The site on this PilZ domain-containing protein from Nitrospirota posed a problem of mixed chemistry. Its strands, loops and nearby helix set acidic side chains beside nonpolar ones, so a binder had to cover the greasy parts without burying a carboxylate unpaired. Nothing was tested at the bench, and all structures and effects on binding came from a model.

Target: MHFTIRPFRRIPLCCPVAYQVEQFEGFGMVWNVTPMGWRFSGDLPLRVGEVCSLTVTLPTHQEIYVAAAIVRWVRAEEYGVETLVIDAESREDLDQFLSEWTAEAPGADG

Starting nanobody: QVQLQESGGGLVQAGGSLRLSCAVSGSFFLGATYDWYRQAPGKQRELVASLKGLSRTKYADSVKGRFTITRDNAKNTVYLQMNSLKPEDTAVYYCHASGYILGGGLELYEYWGQGTQVTVSS

Co-folded model of the target and the binder:
Amino acid sequence: MHFTIRPFRRIPLCCPVAYQVEQFEGFGMVWNVTPMGWRFSGDLPLRVGEVCSLTVTLPTHQEIYVAAAIVRWVRAEEYGVETLVIDAESREDLDQFLSEWTAEAPGADG
Amino acid sequence: QVQLQESGGGLVQAGGSLRLSCAVSGSFFLGATYDWYRQAPGKQRELVASLKGLSRTKYADSVKGRFTITRDNAKNTVYLQMNSLKPEDTAVYYCHASGYILGGGLELYEYWGQGTQVTVSS
């Protein structure tokens, strides 16, 4: 059985995230993830073009640290960010998570 | 604008413990990476411990299980707890902070402390 030929697939999640811009910190929830991006909501407002750091606790209890992500879009209190710099061990853990998790979540993101 | 000041170094007997502190003054970037480095006489500076984000840590093999890096964001301070100290741990210990900001593009920033001496006697 082959997955689709698309290079990435959005993975639905409900995971805690802490994120930071300069001296400010926000908390929220990640709703989906790809190898290069995150969709989340949170209590610290962000604007398109800002750079933040993220710490995400995956359902496997692994922590993923993204040293720099850029805000690509804002919709109400949800944010789409693109990974610019990610810790090497976090990259490895995230890639493994993505390869293993996809079959367990019915009702994929819309 | 960011300054790092180490404290807590000193002379201790082998098997003893010390806790180093790195007070961060000026703008404190909560998403920054904080590291401890050390440099022994006649040796190159080496990474001892790293704390990325809130809790992701990494340690040099020579200190694993003996040293612990932590942070207290309320006090703007990073710590290195050093247990079971050996004479080989004798060095100047440096605090280091790094992270990313937007300037004209994505820019890496780094700041170093001035160091604190740790001497472990036999």

Numbering runs sequentially along each chain rather than by an antibody scheme. At the start, the nanobody's CDR1 lay along target Q20, E22, Q23 and E25. CDR2 faced the target's Y65 and its acidic E63, D87, E89 and D93. In CDR3, Y100, L102 and L106 covered a nonpolar patch formed by target V51, A67, A68, L84 and V85. Each mutant was made from the working design, the best so far, and compared with it.

## Mutant 1: G31L/K52W/S55Y

G31L/K52W/S55Y had a strongly negative predicted effect. The backbone of binder G31 had hydrogen-bonded to target Y65, K52 had lain against Y65 while forming a salt bridge with target D87, and binder S55 had hydrogen-bonded to target E63. The mutant could not be placed reliably. Added bulk and lost charge were both plausible causes.

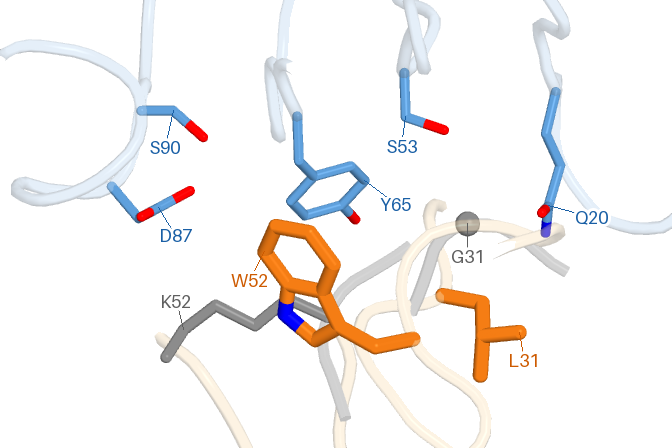
K52W and G31L near target Q20, Y65 and D87, with old side chains gray, new ones orange and target residues blue. Dashes in these pictures mark polar contacts in a single prediction; the text follows the consensus of the predictions, so the two can differ.

## Mutant 2: L30P/K58N

For L30P/K58N, the predicted effect was also strongly negative. In CDR1, L30 had touched target Q20, Q23 and E25 and made a backbone hydrogen bond with E22; in CDR2, K58 had paired with target E89. Proline lacks a backbone NH and asparagine lacks charge, but without a dependable pose neither could be singled out.

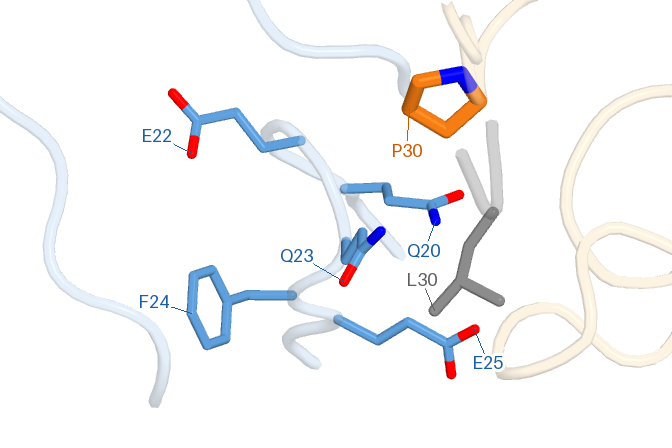
L30P beside target Q20, E22, Q23 and E25.

## Mutant 3: K52R/L54F

A large negative effect was predicted for K52R/L54F. Arginine preserved the charge that had faced target D87, yet no convincing complex emerged. Its broader tip may have fitted poorly beside target Y65, or phenylalanine may have been too bulky where binder L54 had rested on target T55.

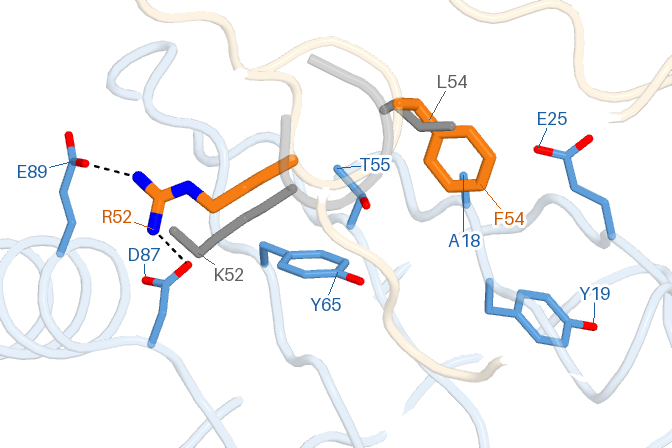
K52R and L54F with target T55, Y65 and D87.

## Mutant 4: F29V/G53E

The predicted effect of F29V/G53E was sharply negative, and the binding position became uncertain. Binder F29 had leaned on target E22, while G53 had only grazed target T55 and Y65. Valine offered less surface, and glutamate brought bulk and negative charge toward an already acidic site; either could have mattered.

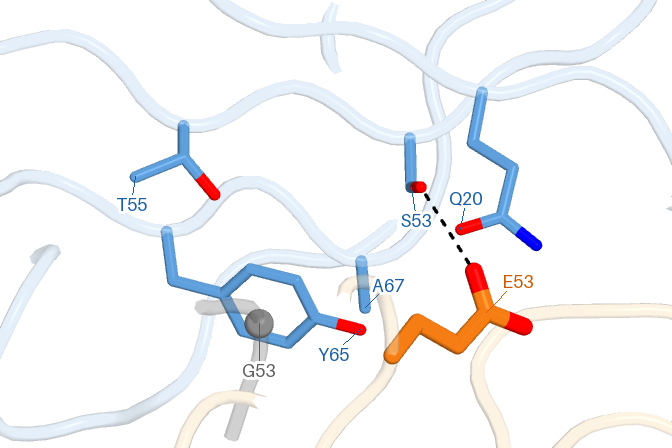
G53E near target T55 and Y65.

## Mutant 5: R56K/G99H

R56K/G99H gave a positive predicted effect and became the working design. In CDR2, R56 had bonded to target E89, S90, D93 and the backbone of E63. Lysine kept the E63 hydrogen bond and the E89 salt bridge, and lay against E89, but gave up S90 and D93. Position 99 in CDR3 had no lasting target contact with either residue. The contacts did not explain the gain.

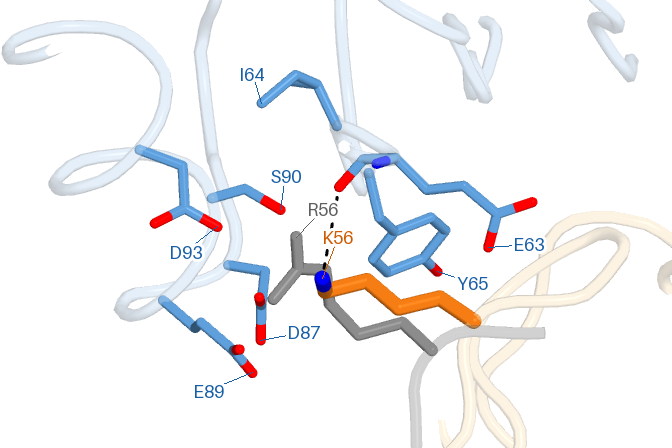
R56K among target E63, E89, S90 and D93.

## Mutant 6: L30P/L54I

With L30P/L54I the predicted effect was positive, and both mutations were carried forward. Proline still touched target Q20, Q23 and E25, though it lost F24 and the backbone bond to E22. Binder L54 had been making only glancing contacts, whereas isoleucine settled against target A18 and T55. Binder S27 also reached target Q23.

Proline may have stiffened CDR1 while the branched isoleucine fitted the strands better. L30P was thus tolerated here, so the result of mutant 2 probably reflected K58N or the earlier background.

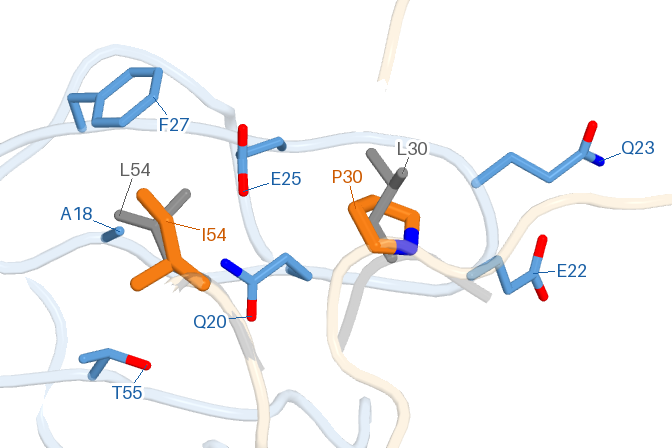
L30P and L54I with target A18, Q20, Q23, E25 and T55.

## Mutant 7: F28Y/F29Y

F28Y/F29Y was predicted to have a large negative effect. Binder F29 had rested on target E22 and Q23, which F28 merely brushed. The nanobody now adopted a different pose, with Y29 on target A68 and V85 and Y28 making no consistent contact. The added hydroxyl groups apparently disfavored the original seating of CDR1.

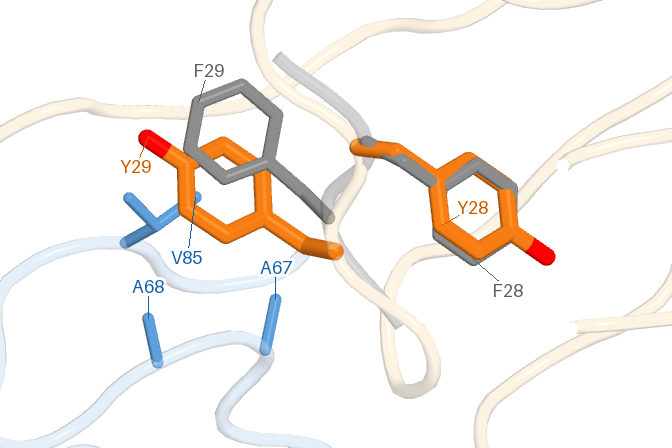
F29Y and F28Y with target A67, A68 and V85, the old binder laid onto the new pose.

## Mutant 8: P30L/K56R

Restoring two starting residues through P30L/K56R had a negative predicted effect. Leucine recovered target F24 and the backbone bond to E22. Arginine regained target S90 and D93 but left E89 and Y65, and binder S27 lost target Q23. Recovering hydrogen bonds was therefore not enough. The proline, the lysine's pairing with E89, or both seemed to suit the site better.

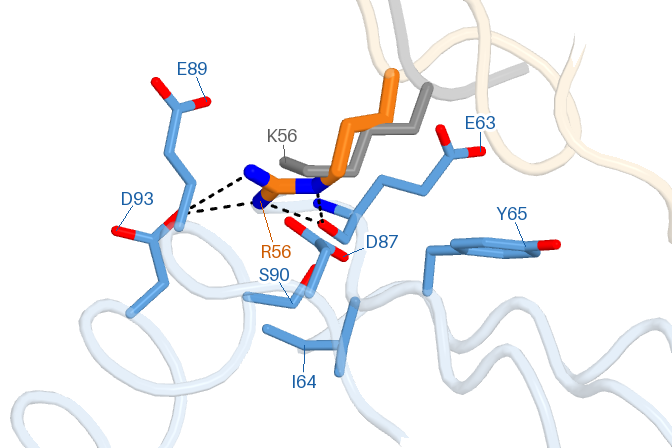
K56R near target Y65, E89, S90 and D93.

## Mutant 9: T33I/I101R/Y109L

The predicted effect of T33I/I101R/Y109L was positive, making this the working design. In CDR1, position 33 exchanged a hydrogen bond to target Y65 for nonpolar contact with it. In CDR3, I101 had made no stable contact, but arginine formed a salt bridge with target E22. Position 109 stayed out of the interface, while binder S27 and K56 lost touch with target Q23 and Y65, respectively. Covering the tyrosine and pairing the glutamate were both credible sources of the gain.

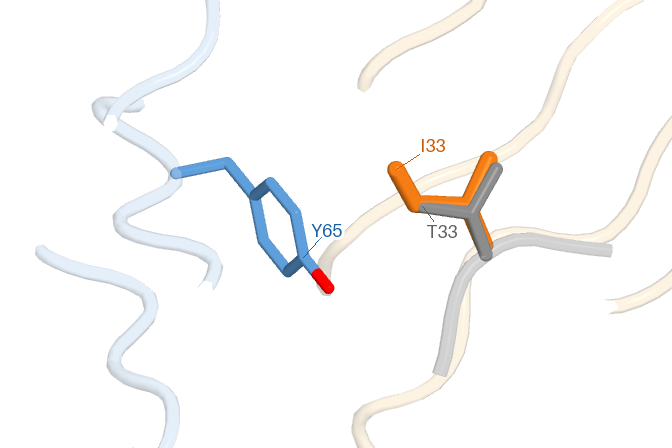
T33I beside target Y65.

## Mutant 10: K52E/G53K

K52E/G53K produced a strongly negative predicted effect, with no trustworthy pose. Glutamate put a like charge where binder K52 had paired with target D87, which probably caused repulsion. A lysine one position along did not rescue this, and may itself have crowded target T55, E63 and Y65, which the glycine had skimmed.

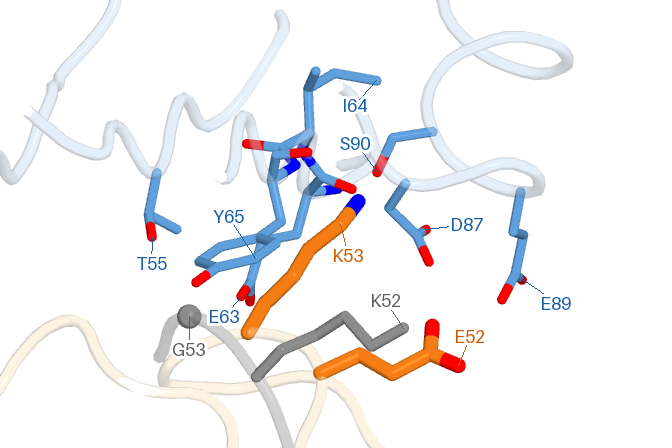
G53K and K52E near target T55, E63, Y65 and D87, the mutant laid onto the earlier design's pose.

## Mutant 11: G31N/K52D/G53W

For G31N/K52D/G53W, the prediction was again a large negative effect. Aspartate reversed the charge facing target D87, and both binder glycines near target Y65 acquired side chains. Glycine permits close approach and unusual backbone angles, so crowding or strain could have added to repulsion, but the complex was too uncertain to tell.

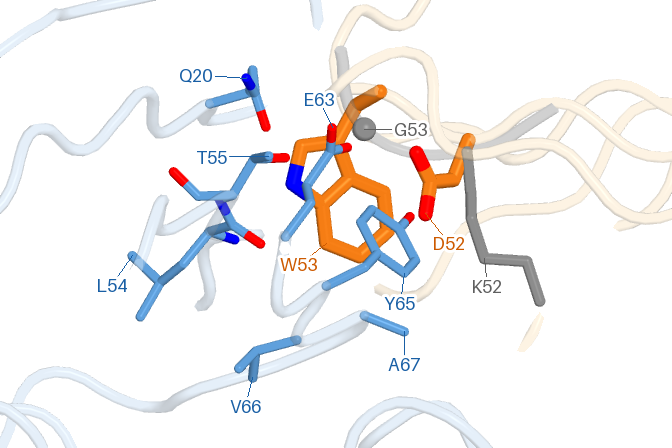
G53W and K52D with target T55, E63 and Y65, the mutant laid onto the earlier design's pose.

## Mutant 12: P30Q/I54Q/Y100K

P30Q/I54Q/Y100K carried a heavily negative predicted effect and could not be positioned with confidence. Flexible, polar glutamines replaced the proline by target Q20, Q23 and E25 and the isoleucine on target T55. Lysine replaced the ring covering target A67, A68 and V85, where a charge would have found no partner. Losing nonpolar surface in every CDR was a likely cause.

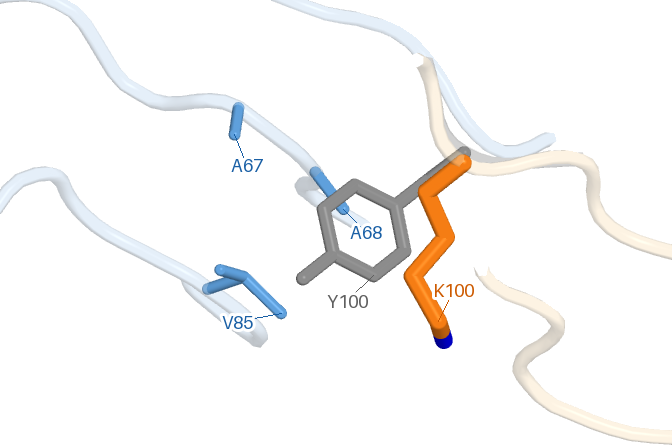
Y100K by target A67, A68 and V85, the mutant laid onto the earlier design's pose.

## Mutant 13: S27K/L102A

A positive effect was predicted for S27K/L102A, and the working design took on both mutations. Binder S27 had lacked a persistent contact, whereas the longer lysine reached target Q23. Alanine at 102 still touched target V51, as leucine had, and binder R101 now lay against target E22. The smaller side chain may have let CDR3 settle closer, although the lysine could equally have supplied the gain.

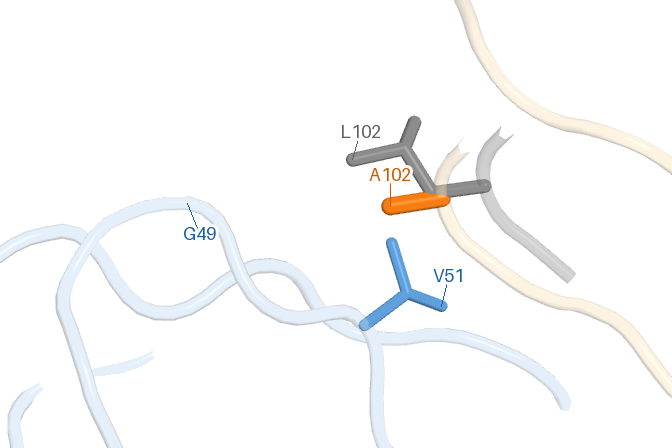
L102A beside target G49 and V51.

## Mutant 14: P30I/A102G

The predicted effect of P30I/A102G was negative. Isoleucine kept target Q20 and E25 but lost Q23. Glycine, lacking alanine's methyl group, scarcely reached target V51, and binder R101 no longer rested on target E22. Both mutations thinned the interface and may also have loosened their loops.

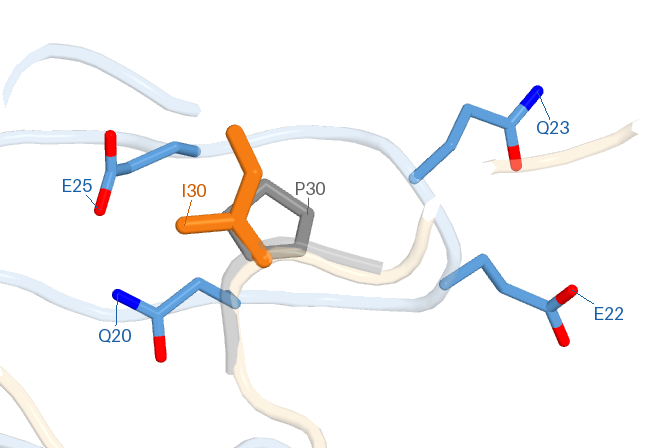
P30I with target Q20, E22, Q23 and E25.

## Mutant 15: G31S/K52Y

G31S/K52Y had a strongly negative predicted effect. Serine kept the backbone bond to target Y65 and added hydrogen bonds to target Q20 and S53. The new tyrosine touched target Y65 and D87, but offered D87 a neutral hydrogen bond in place of a salt bridge. Binder R101 also lost its hold on target E22. The new bonds apparently could not repay these losses, or the serine carried a cost of its own.

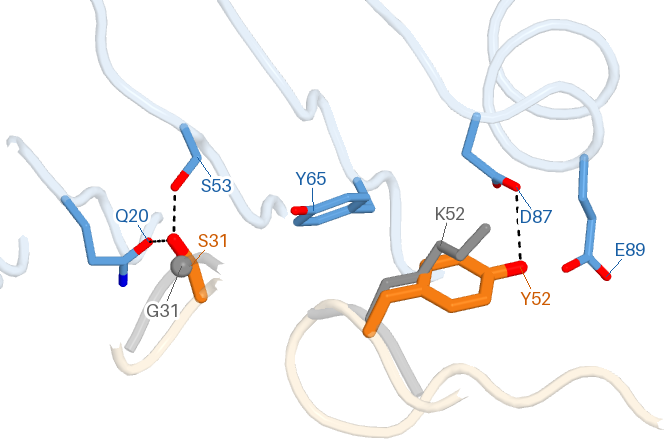
K52Y and G31S among target Q20, S53, Y65 and D87.

## Mutant 16: K52I/R101G

For K52I/R101G, the predicted effect was negative. Isoleucine stayed on target Y65 but lost D87, which binder K58 took over in a salt bridge. Glycine at 101 hardly touched target E22. Binder A102 shifted from target V51 to E22, and L106 lost target V51 and A68. The substitute salt bridge may have softened the penalty, but CDR3 had partly left the nonpolar patch.

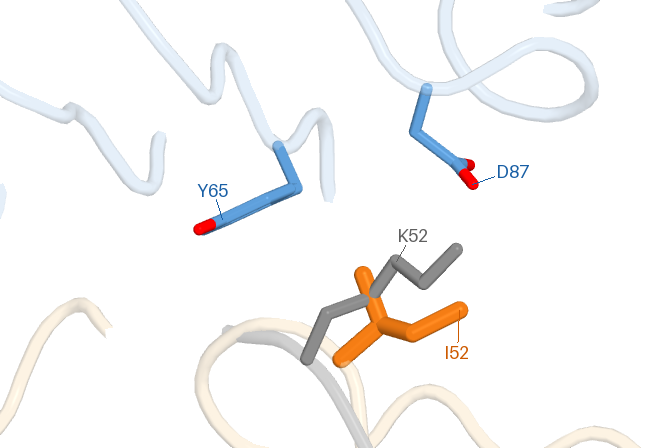
K52I beside target Y65 and D87.

## What the target asked of a binder

The best design overall was mutant 13, predicted to be far better than the start and modelled with a confident interface. It carried S27K/L30P/T33I/L54I/R56K/G99H/I101R/L102A/Y109L.

Final nanobody: QVQLQESGGGLVQAGGSLRLSCAVSGKFFPGAIYDWYRQAPGKQRELVASLKGISKTKYADSVKGRFTITRDNAKNTVYLQMNSLKPEDTAVYYCHASHYRAGGGLELLEYWGQGTQVTVSS

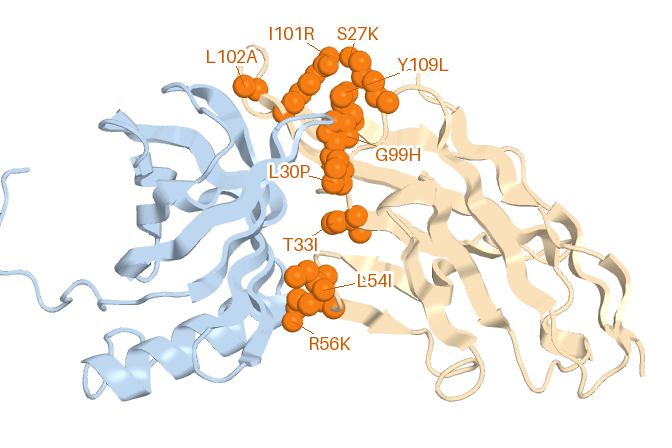
The final complex, with the target pale blue, the binder pale orange and side chains that differ from the start as orange spheres.

Because mutations always came in groups, preferences at single positions remained inferences. In CDR2, the predictions favored lysines at 52 and 56 to pair with target D87 and E89, isoleucine at 54 on target T55, and serine at 55 bonded to target E63. Around target Y65, they favored glycines at binder 31 and 53 and a nonpolar isoleucine at 33.

Along the target's Q20 to E25 stretch, the favored binder residues were K27, F29 and a rigid P30, with R101 beside target E22. The nonpolar patch was best served by binder Y100, L106 and a small A102 that still reached target V51.

The predictions argued against replacing binder K52, which lost ground in every combination tried, and against giving G31 or G53 a side chain. They also disfavored tyrosines at 28 and 29, charge over the nonpolar patch, and trading a salt bridge for extra neutral hydrogen bonds.